Target, the YfcL protein from Gallaecimonas (possibly a single domain of it): MAYQQFLDNIQTQLDDLVVTGSDDDLFASGYLQGHVSLSAGQYELEETEPQVAELKVRVKASLNKAIEAGELNPQDQALVVGLWERVSQ

Starting design, an 88-residue minibinder: MTWEELKEAIEEIIEEARENPGDEKLLLKLETKAGGYFHEFLSDVFEVIAKNEDDPELVEEKKQFIQDYFELWKIFSETFAEIEEENQ

Computed backbone of the complex, before any changes:
Amino acid sequence: MAYQQFLDNIQTQLDDLVVTGSDDDLFASGYLQGHVSLSAGQYELEETEPQVAELKVRVKASLNKAIEAGELNPQDQALVVGLWERVSQ
Amino acid sequence: MTWEELKEAIEEIIEEARENPGDEKLLLKLETKAGGYFHEFLSDVFEVIAKNEDDPELVEEKKQFIQDYFELWKIFSETFAEIEEENQ
């Protein structure tokens, strides 16, 4: 899957959840969107050809760092991690 | 970061992008900088929610900021896309 198409597919799924999902879906989508967008932007600034596999590594590292810092309660953590696994297929 | 600080930071980024629309590397840096501010705002909101689960009024107030965040994000994304397209 091409890198930009991967990002577009993620964003489309998150946008749909913001409109149609529960409050929990809204909050998990916003949190995940922030991690994905920041990770992608920082990666693209390195001026290398971006790869989907490397972006996934960076997003997961970003989420894990935030979780280790205690940013999410256990329920929100499960929602965000589960959402990431669903949208990053 | 407060909601007002986020709005001001995003507005300044948009203004700088409009003053330099042909500078593709600067536009990527500005878009990434905005992403950082959006991320910092949400991280603060979620952290407050996580530390105050027993205060439902505070939790509900903070959830409203997440809705406001999506409105601002949409405005930013559409504006930035327009600026980038005008220079292709």
């Amino acid at each position: 899957m091409a890198y930009q198409q991967f990002l577009d597919n993620i964003q489309t799924q998150l946008d749909d959840l913001v409109v149609t999902g529960s409050d929990d879906d809204l909050f998990a989508s916003g949190y995940l969107q922030g991690h994905v967008s920041l990770s992608a932007g920082q990666y693209e600034l390195e001026e290398t050809e971006p790869q989907v596999a490397e972006l996934k590594v960076r997003v997961k590292a970003s989420l894990n760092k935030a979780i280790e810092a205690g940013e999410l309660n256990p329920q929100d953590q499960a929602l965000v991690v589960g959402l990431w696994e669903r949208v990053s297929q | 970061m407060t909601w007002e600080e986020l709005k001001e930071a995003i507005e300044e980024i948009i203004e700088e992008a409009r003053e330099n629309p042909g500078d593709e590397k600067l536009l990527l840096k500005l878009e990434t900088k905005a992403g950082g501010y959006f991320h910092e705002f949400l991280s603060d909101v979620f952290e407050v929610i996580a530390k105050n689960e027993d205060d439902p009024e505070l939790v509900e107030e903070k959830k409203q900021f997440i809705q406001d965040y999506f409105e601002l994000w949409k405005i930013f994304s559409e504006t930035f896309a327009e600026i980038e397209e005008e220079n292709q």

The site was a mostly helical face of YfcL, met by the binder's second and third helices. Helix 2 ran from the target's Glu47 and Leu45, past Leu38, to Tyr31 and the loop carrying Glu71, Leu72 and Asn73. Helix 3 lay along the target's Leu26, Phe27, Gly30 and Gln33. All structures and outcomes here were computed, and none was measured experimentally.

Each trial made a change to the binder and was compared with the baseline, meaning the leading design at that point.

The short version for p.Glu53Arg was a prediction of worse binding. In a binder loop, Glu53 had rested against the target's Asn73 and hydrogen-bonded to it. Arginine reversed the charge and could not accept a hydrogen bond as glutamate could, which may have mattered. The variant could not be placed reliably, so its contacts were unknown.

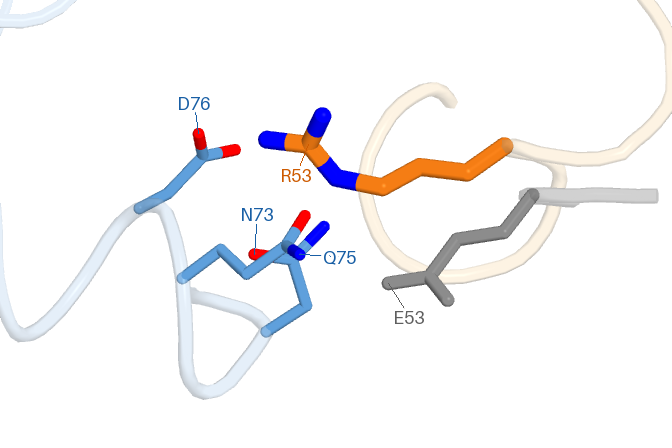
The p.Glu53Arg variant laid onto the earlier design's pose, with the old side chain in gray, the new one in orange, and target Asn73, Gln75 and Asp76 in blue. Throughout, dashed lines are the polar contacts of just the one model drawn; the discussion ignores those that don't recur across predictions.

Under p.Phe46Tyr, the interface was predicted to weaken. Phe46, on helix 2, had sat among the target's Phe27, Tyr31 and Leu72. Tyrosine added only a hydroxyl, but burying one without a partner is costly, and this greasy patch may have had none to offer. No dependable model of the complex emerged to check that.

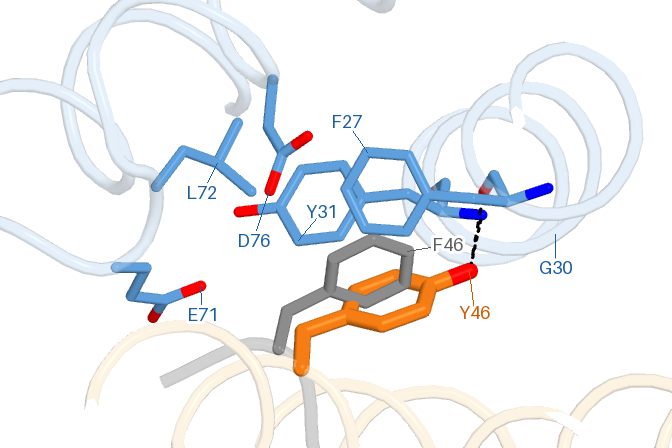
Binder change p.Phe46Tyr with target Phe27, Tyr31 and Leu72.

After p.Leu42Phe, the binder was expected to bind more loosely. Leu42, a turn earlier on helix 2, had lain against the target's Gly30. A glycine lets a neighboring helix come very close, so a rigid ring may have been too bulky, though the variant's position was too uncertain to show a clash.

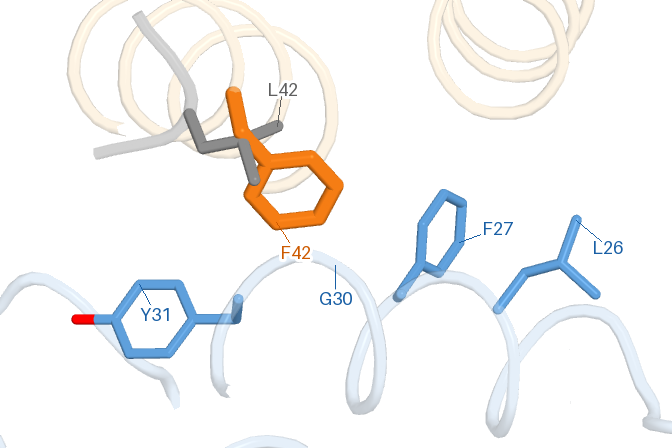
Binder change p.Leu42Phe with target Phe27, Gly30 and Tyr31.

For p.Phe46Val, the computed result was a loss relative to the baseline. Valine was still hydrophobic, but probably too short to span the target's Phe27, Tyr31 and Leu72 as the ring had. It gave no trustworthy binding arrangement.

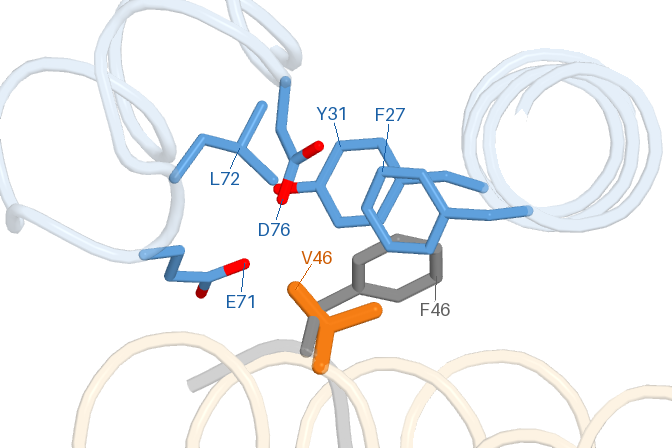
Binder change p.Phe46Val with target Phe27, Tyr31 and Leu72.

For p.Lys63Leu, the short version was weaker predicted binding. Lys63, on helix 3, had leaned on the target's Phe27, with the acidic Asp23 nearby. Lysine offers a greasy stem and a positive tip, and a shorter, uncharged leucine may have suited that mixed surface less well. Where the variant sat remained unresolved.

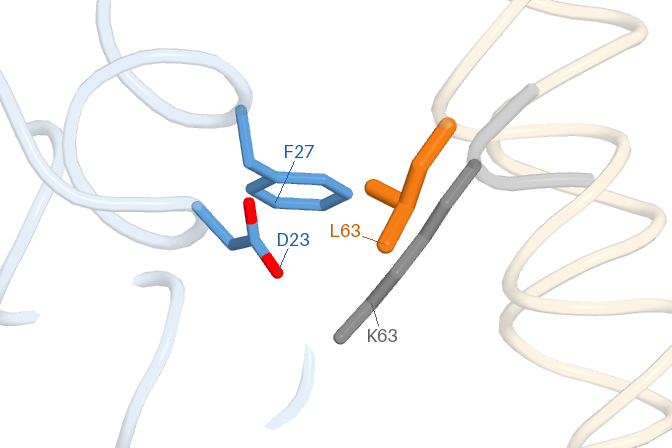
Binder change p.Lys63Leu with target Asp23 and Phe27.

Under p.Ala50Leu, the modelled interface became weaker. Ala50, near the end of helix 2, had been tucked against the target's Leu72 and Asn73. With no reliable complex to inspect, my guess was that the loop left room for a methyl group and little more.

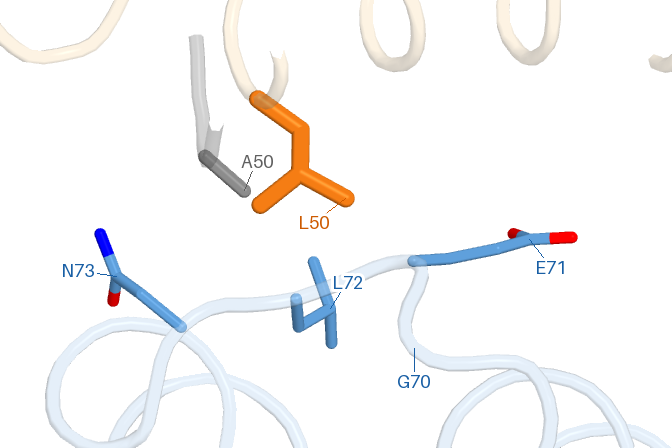
Binder change p.Ala50Leu with target Glu71, Leu72 and Asn73.

After p.Glu53Ala, the predicted hold on the target was looser. Alanine could not make the glutamate's hydrogen bond to the target's Asn73, and this variant also lacked a convincing placement. Since both a long, positive replacement and a small, neutral one had lost, glutamate itself seemed to suit this spot.

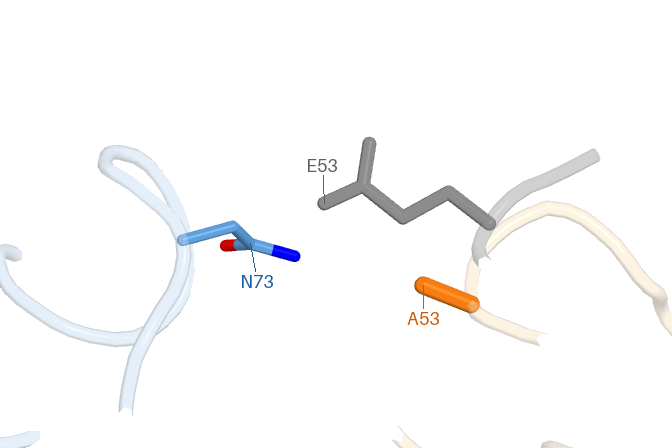
Binder change p.Glu53Ala with target Asn73.

The p.Phe46His variant came out below the baseline in predicted binding. Histidine kept a ring, but a smaller and more polar one, and its position on the target was unclear. Together with tyrosine and valine, it suggested that the target's Phe27, Tyr31 and Leu72 preferred a side chain that was both large and wholly nonpolar.

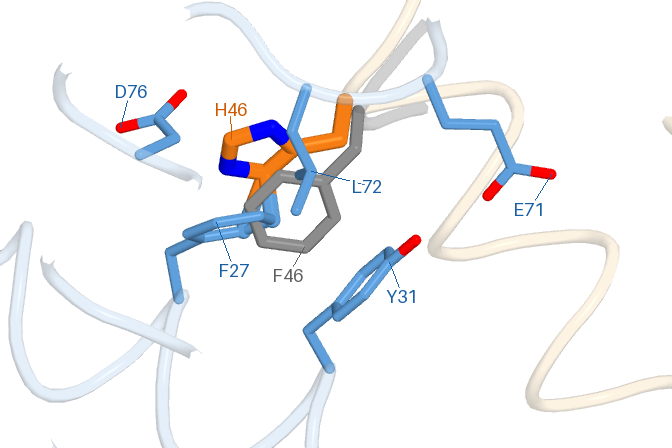
Binder change p.Phe46His with target Phe27, Tyr31 and Leu72.

In short, p.Ser43Glu was expected to bind worse. Ser43, on helix 2, had hydrogen-bonded to the target's Glu71. Glutamate removed the hydroxyl donor and would have put a negative charge near another. That was a plausible cause, although no credible structure was available to confirm it.

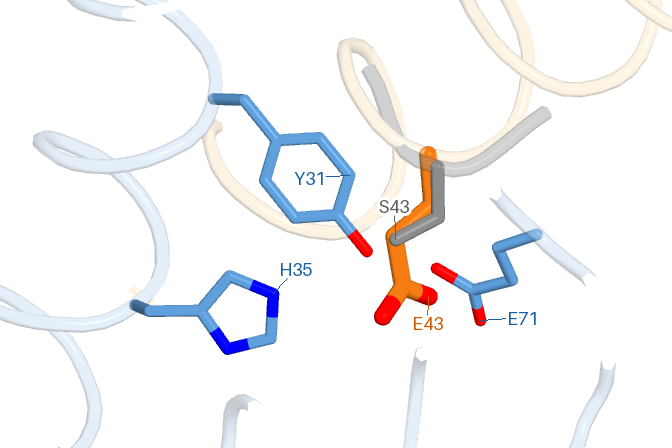
Binder change p.Ser43Glu with target Tyr31, His35 and Glu71.

Under p.Ile66Glu, the interface was computed to be weaker. Ile66, on helix 3, had covered part of the target's Phe27. A carboxylate is a poor partner for an aromatic face and costly to strip of water, which could explain the loss. The variant's contacts could not be established.

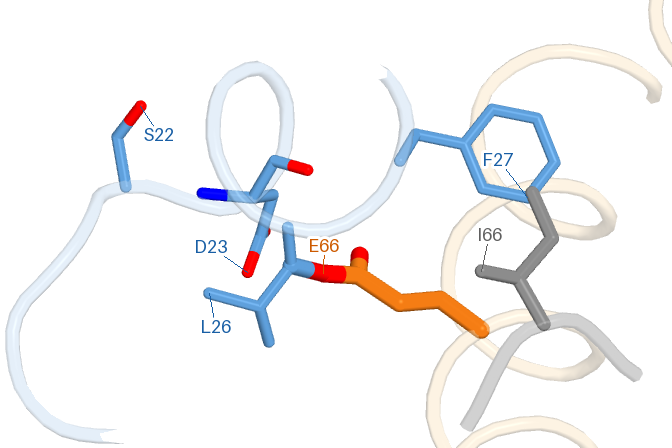
Binder change p.Ile66Glu with target Asp23, Leu26 and Phe27.

After p.Ile49Lys, the binder was predicted to bind more tightly. Ile49, on helix 2, had only grazed the target's Asp76, whereas the lysine formed a salt bridge with it. A long, positive side chain apparently made use of an acid to which isoleucine had little to offer. This variant became the baseline.

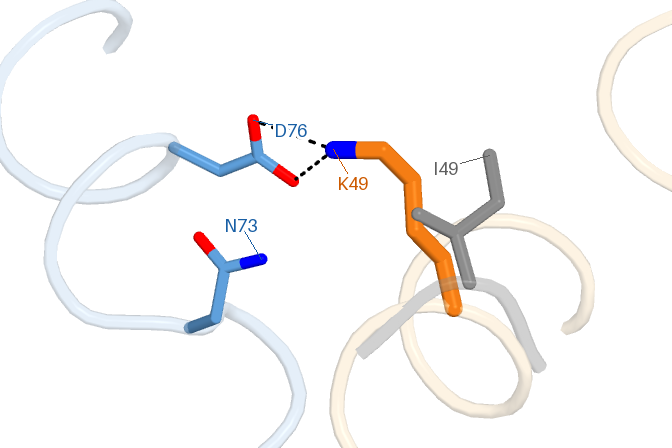
Binder change p.Ile49Lys with target Asn73 and Asp76.

For p.His39Asp, the computed result was a gain in binding over that baseline. His39, on helix 2, had touched the target's His35 and Leu38, and the aspartate kept only Leu38. Over on helix 3, the binder's Trp73 gained contact with the target's Gln11 and lost it with Ser37. These shifts did not clearly explain the gain. The change was carried forward alongside Lys49.

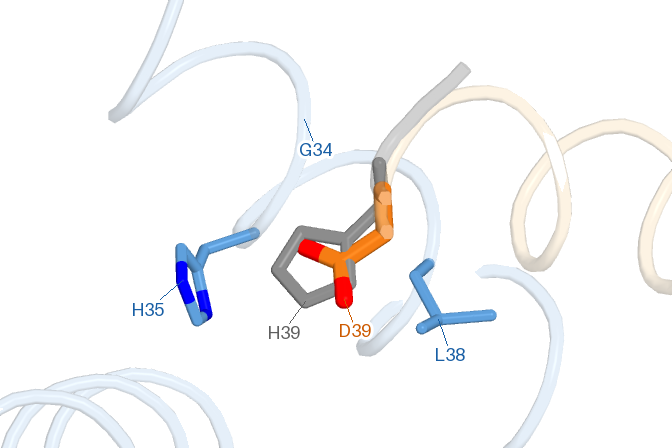
Binder change p.His39Asp with target Gly34, His35 and Leu38.

The short version for p.Ser43Val was much worse predicted binding. Valine still touched the target's Glu71 but could not hydrogen-bond to it, and the binder's Glu47 lost its own contact with that residue. Neither valine nor the earlier glutamate supplied a donor, which pointed to the serine hydroxyl as the useful feature.

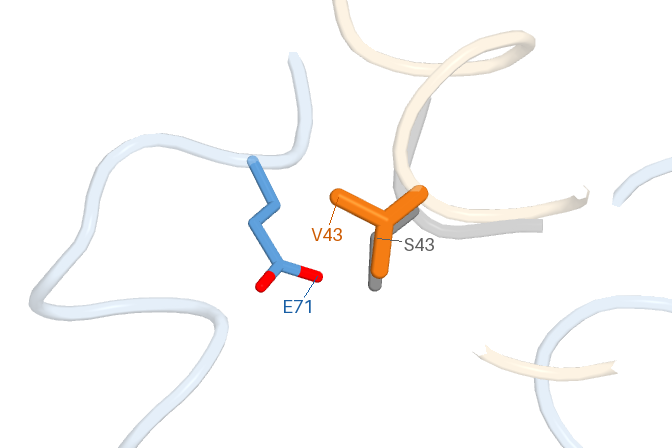
Binder change p.Ser43Val with target Glu71.

Under p.Tyr69Gln, the modelled interface became far weaker. Tyr69, on helix 3, had both hydrogen-bonded to the target's Gln33 and pressed against it. Glutamine kept a hydrogen bond but lost the packing. The broad ring therefore seemed to provide something that a polar link alone could not replace.

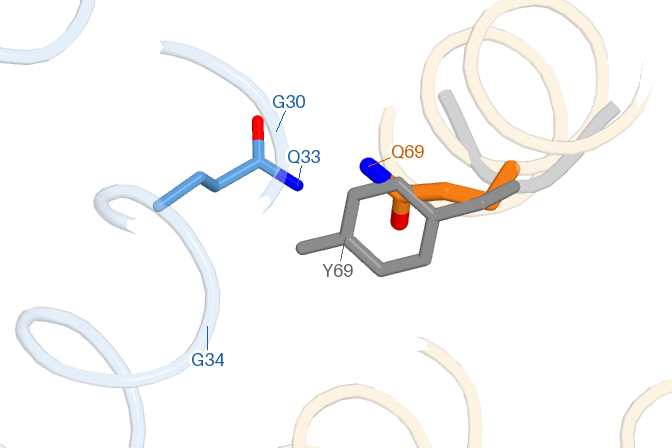
Binder change p.Tyr69Gln with target Gly30, Gln33 and Gly34.

After p.Gly35Leu, the binder was expected to bind much more tightly. Gly35, in the middle of helix 2, had hardly reached the target's Leu38, while leucine settled against both Ser37 and Leu38. It probably filled an empty space with nonpolar surface, and it may also have steadied the helix, since leucine favors that shape far more than glycine does. It joined Asp39 and Lys49 in the baseline.

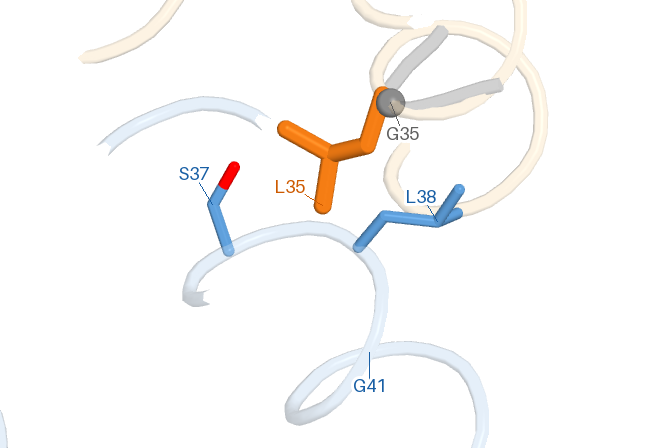
Binder change p.Gly35Leu with target Ser37, Leu38 and Gly41.

The p.Lys62Ala variant was about level with the baseline in predicted binding. On helix 3, alanine touched the target's Phe27 as lysine had. Elsewhere, the binder's Leu42, Val59 and Gln67 lost contact with the target's Gly30, Phe27 and Leu26, respectively, at no evident cost. The lysine's length and charge seemed dispensable, but with nothing gained, Lys62 stayed.

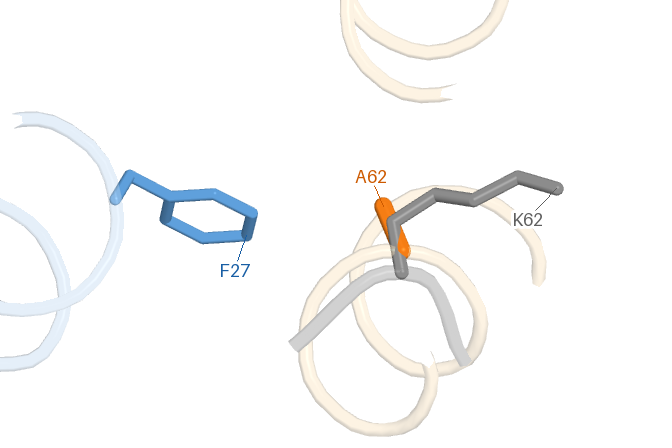
Binder change p.Lys62Ala with target Phe27.

The short version for p.Ser43Val, now tried on the baseline containing Leu35, was a large drop in predicted binding. The hydrogen bond to the target's Glu71 again gave way to simple contact, and this time the binder's Leu42 and Tyr69 also came away from the target's Gly30. The added packing at position 35 apparently could not make up for the missing hydroxyl.

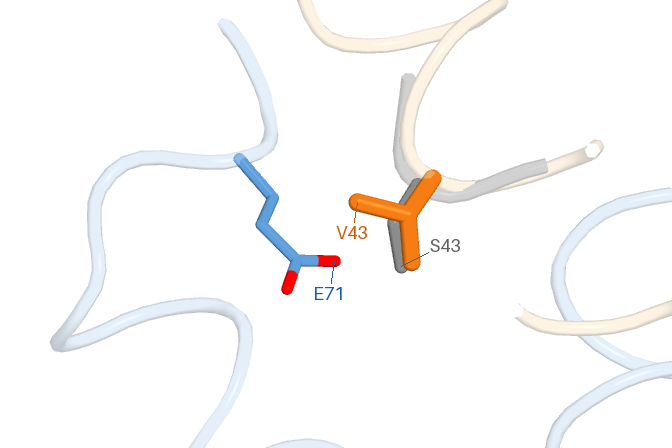
Binder change p.Ser43Val with target Glu71.

Under p.Gln67Leu, the interface was predicted to be neither stronger nor weaker. Both side chains lay against the target's Leu26 from helix 3. Glutamine's carbon stem may already have supplied what packing was available there, so Gln67 was retained.

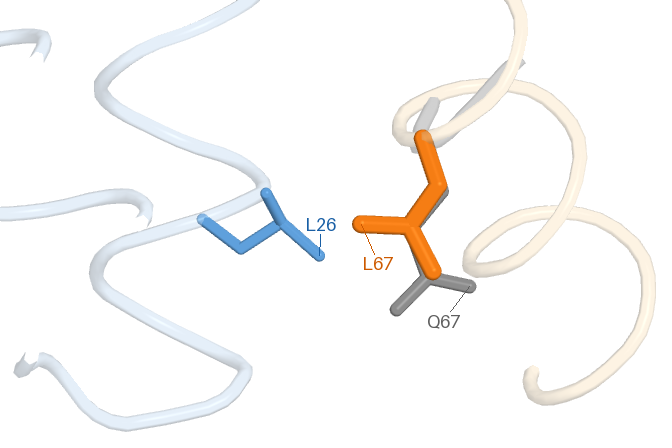
Binder change p.Gln67Leu with target Leu26.

The best design overall was p.Gly35Leu/p.His39Asp/p.Ile49Lys, which had a confidently modelled interface and was predicted to bind far better than the start.

Its sequence: MTWEELKEAIEEIIEEARENPGDEKLLLKLETKALGYFDEFLSDVFEVKAKNEDDPELVEEKKQFIQDYFELWKIFSETFAEIEEENQ

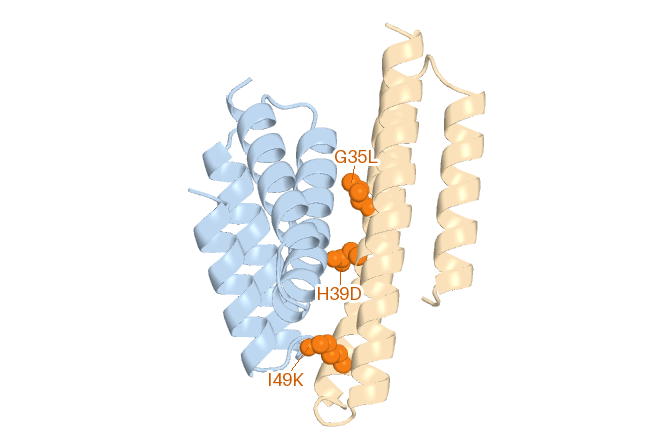
The whole final complex, with the target in pale blue, the binder in pale orange, and the side chains changed by p.Gly35Leu/p.His39Asp/p.Ile49Lys as orange spheres.

For this target, the predictions favored a nonpolar center with closely fitted side chains. That meant binder Phe46 against the target's Phe27, Tyr31 and Leu72, Ile66 against Leu26 and Phe27, and the ring of Tyr69 against Gly30 and Gln33. Leucine at binder position 35, facing the target's Ser37 and Leu38, gave the largest gain. More bulk was not always welcome, since binder Leu42 and Ala50 both did better than larger replacements.

Around that center, the predictions favored partners for the target's polar groups: a hydroxyl at binder position 43 for Glu71, lysine at 49 for Asp76, and glutamate at 53 beside Asn73. Lysine was also preferred at 63, where it formed a salt bridge with the target's Asp23 in the final model. Aspartate beat histidine at 39 for unclear reasons, and positions 62 and 67 each tolerated the replacement tried. The binder's Lys25, Leu28, Lys29, Thr32, Phe70 and Trp73 also contributed contacts but were never varied.

The changes to avoid, by these predictions, were a smaller or more polar residue at 46, an acid at 66, extra bulk at 42 or 50, and loss of the Ser43 hydroxyl, the Glu53 or Lys63 charge, or the Tyr69 ring.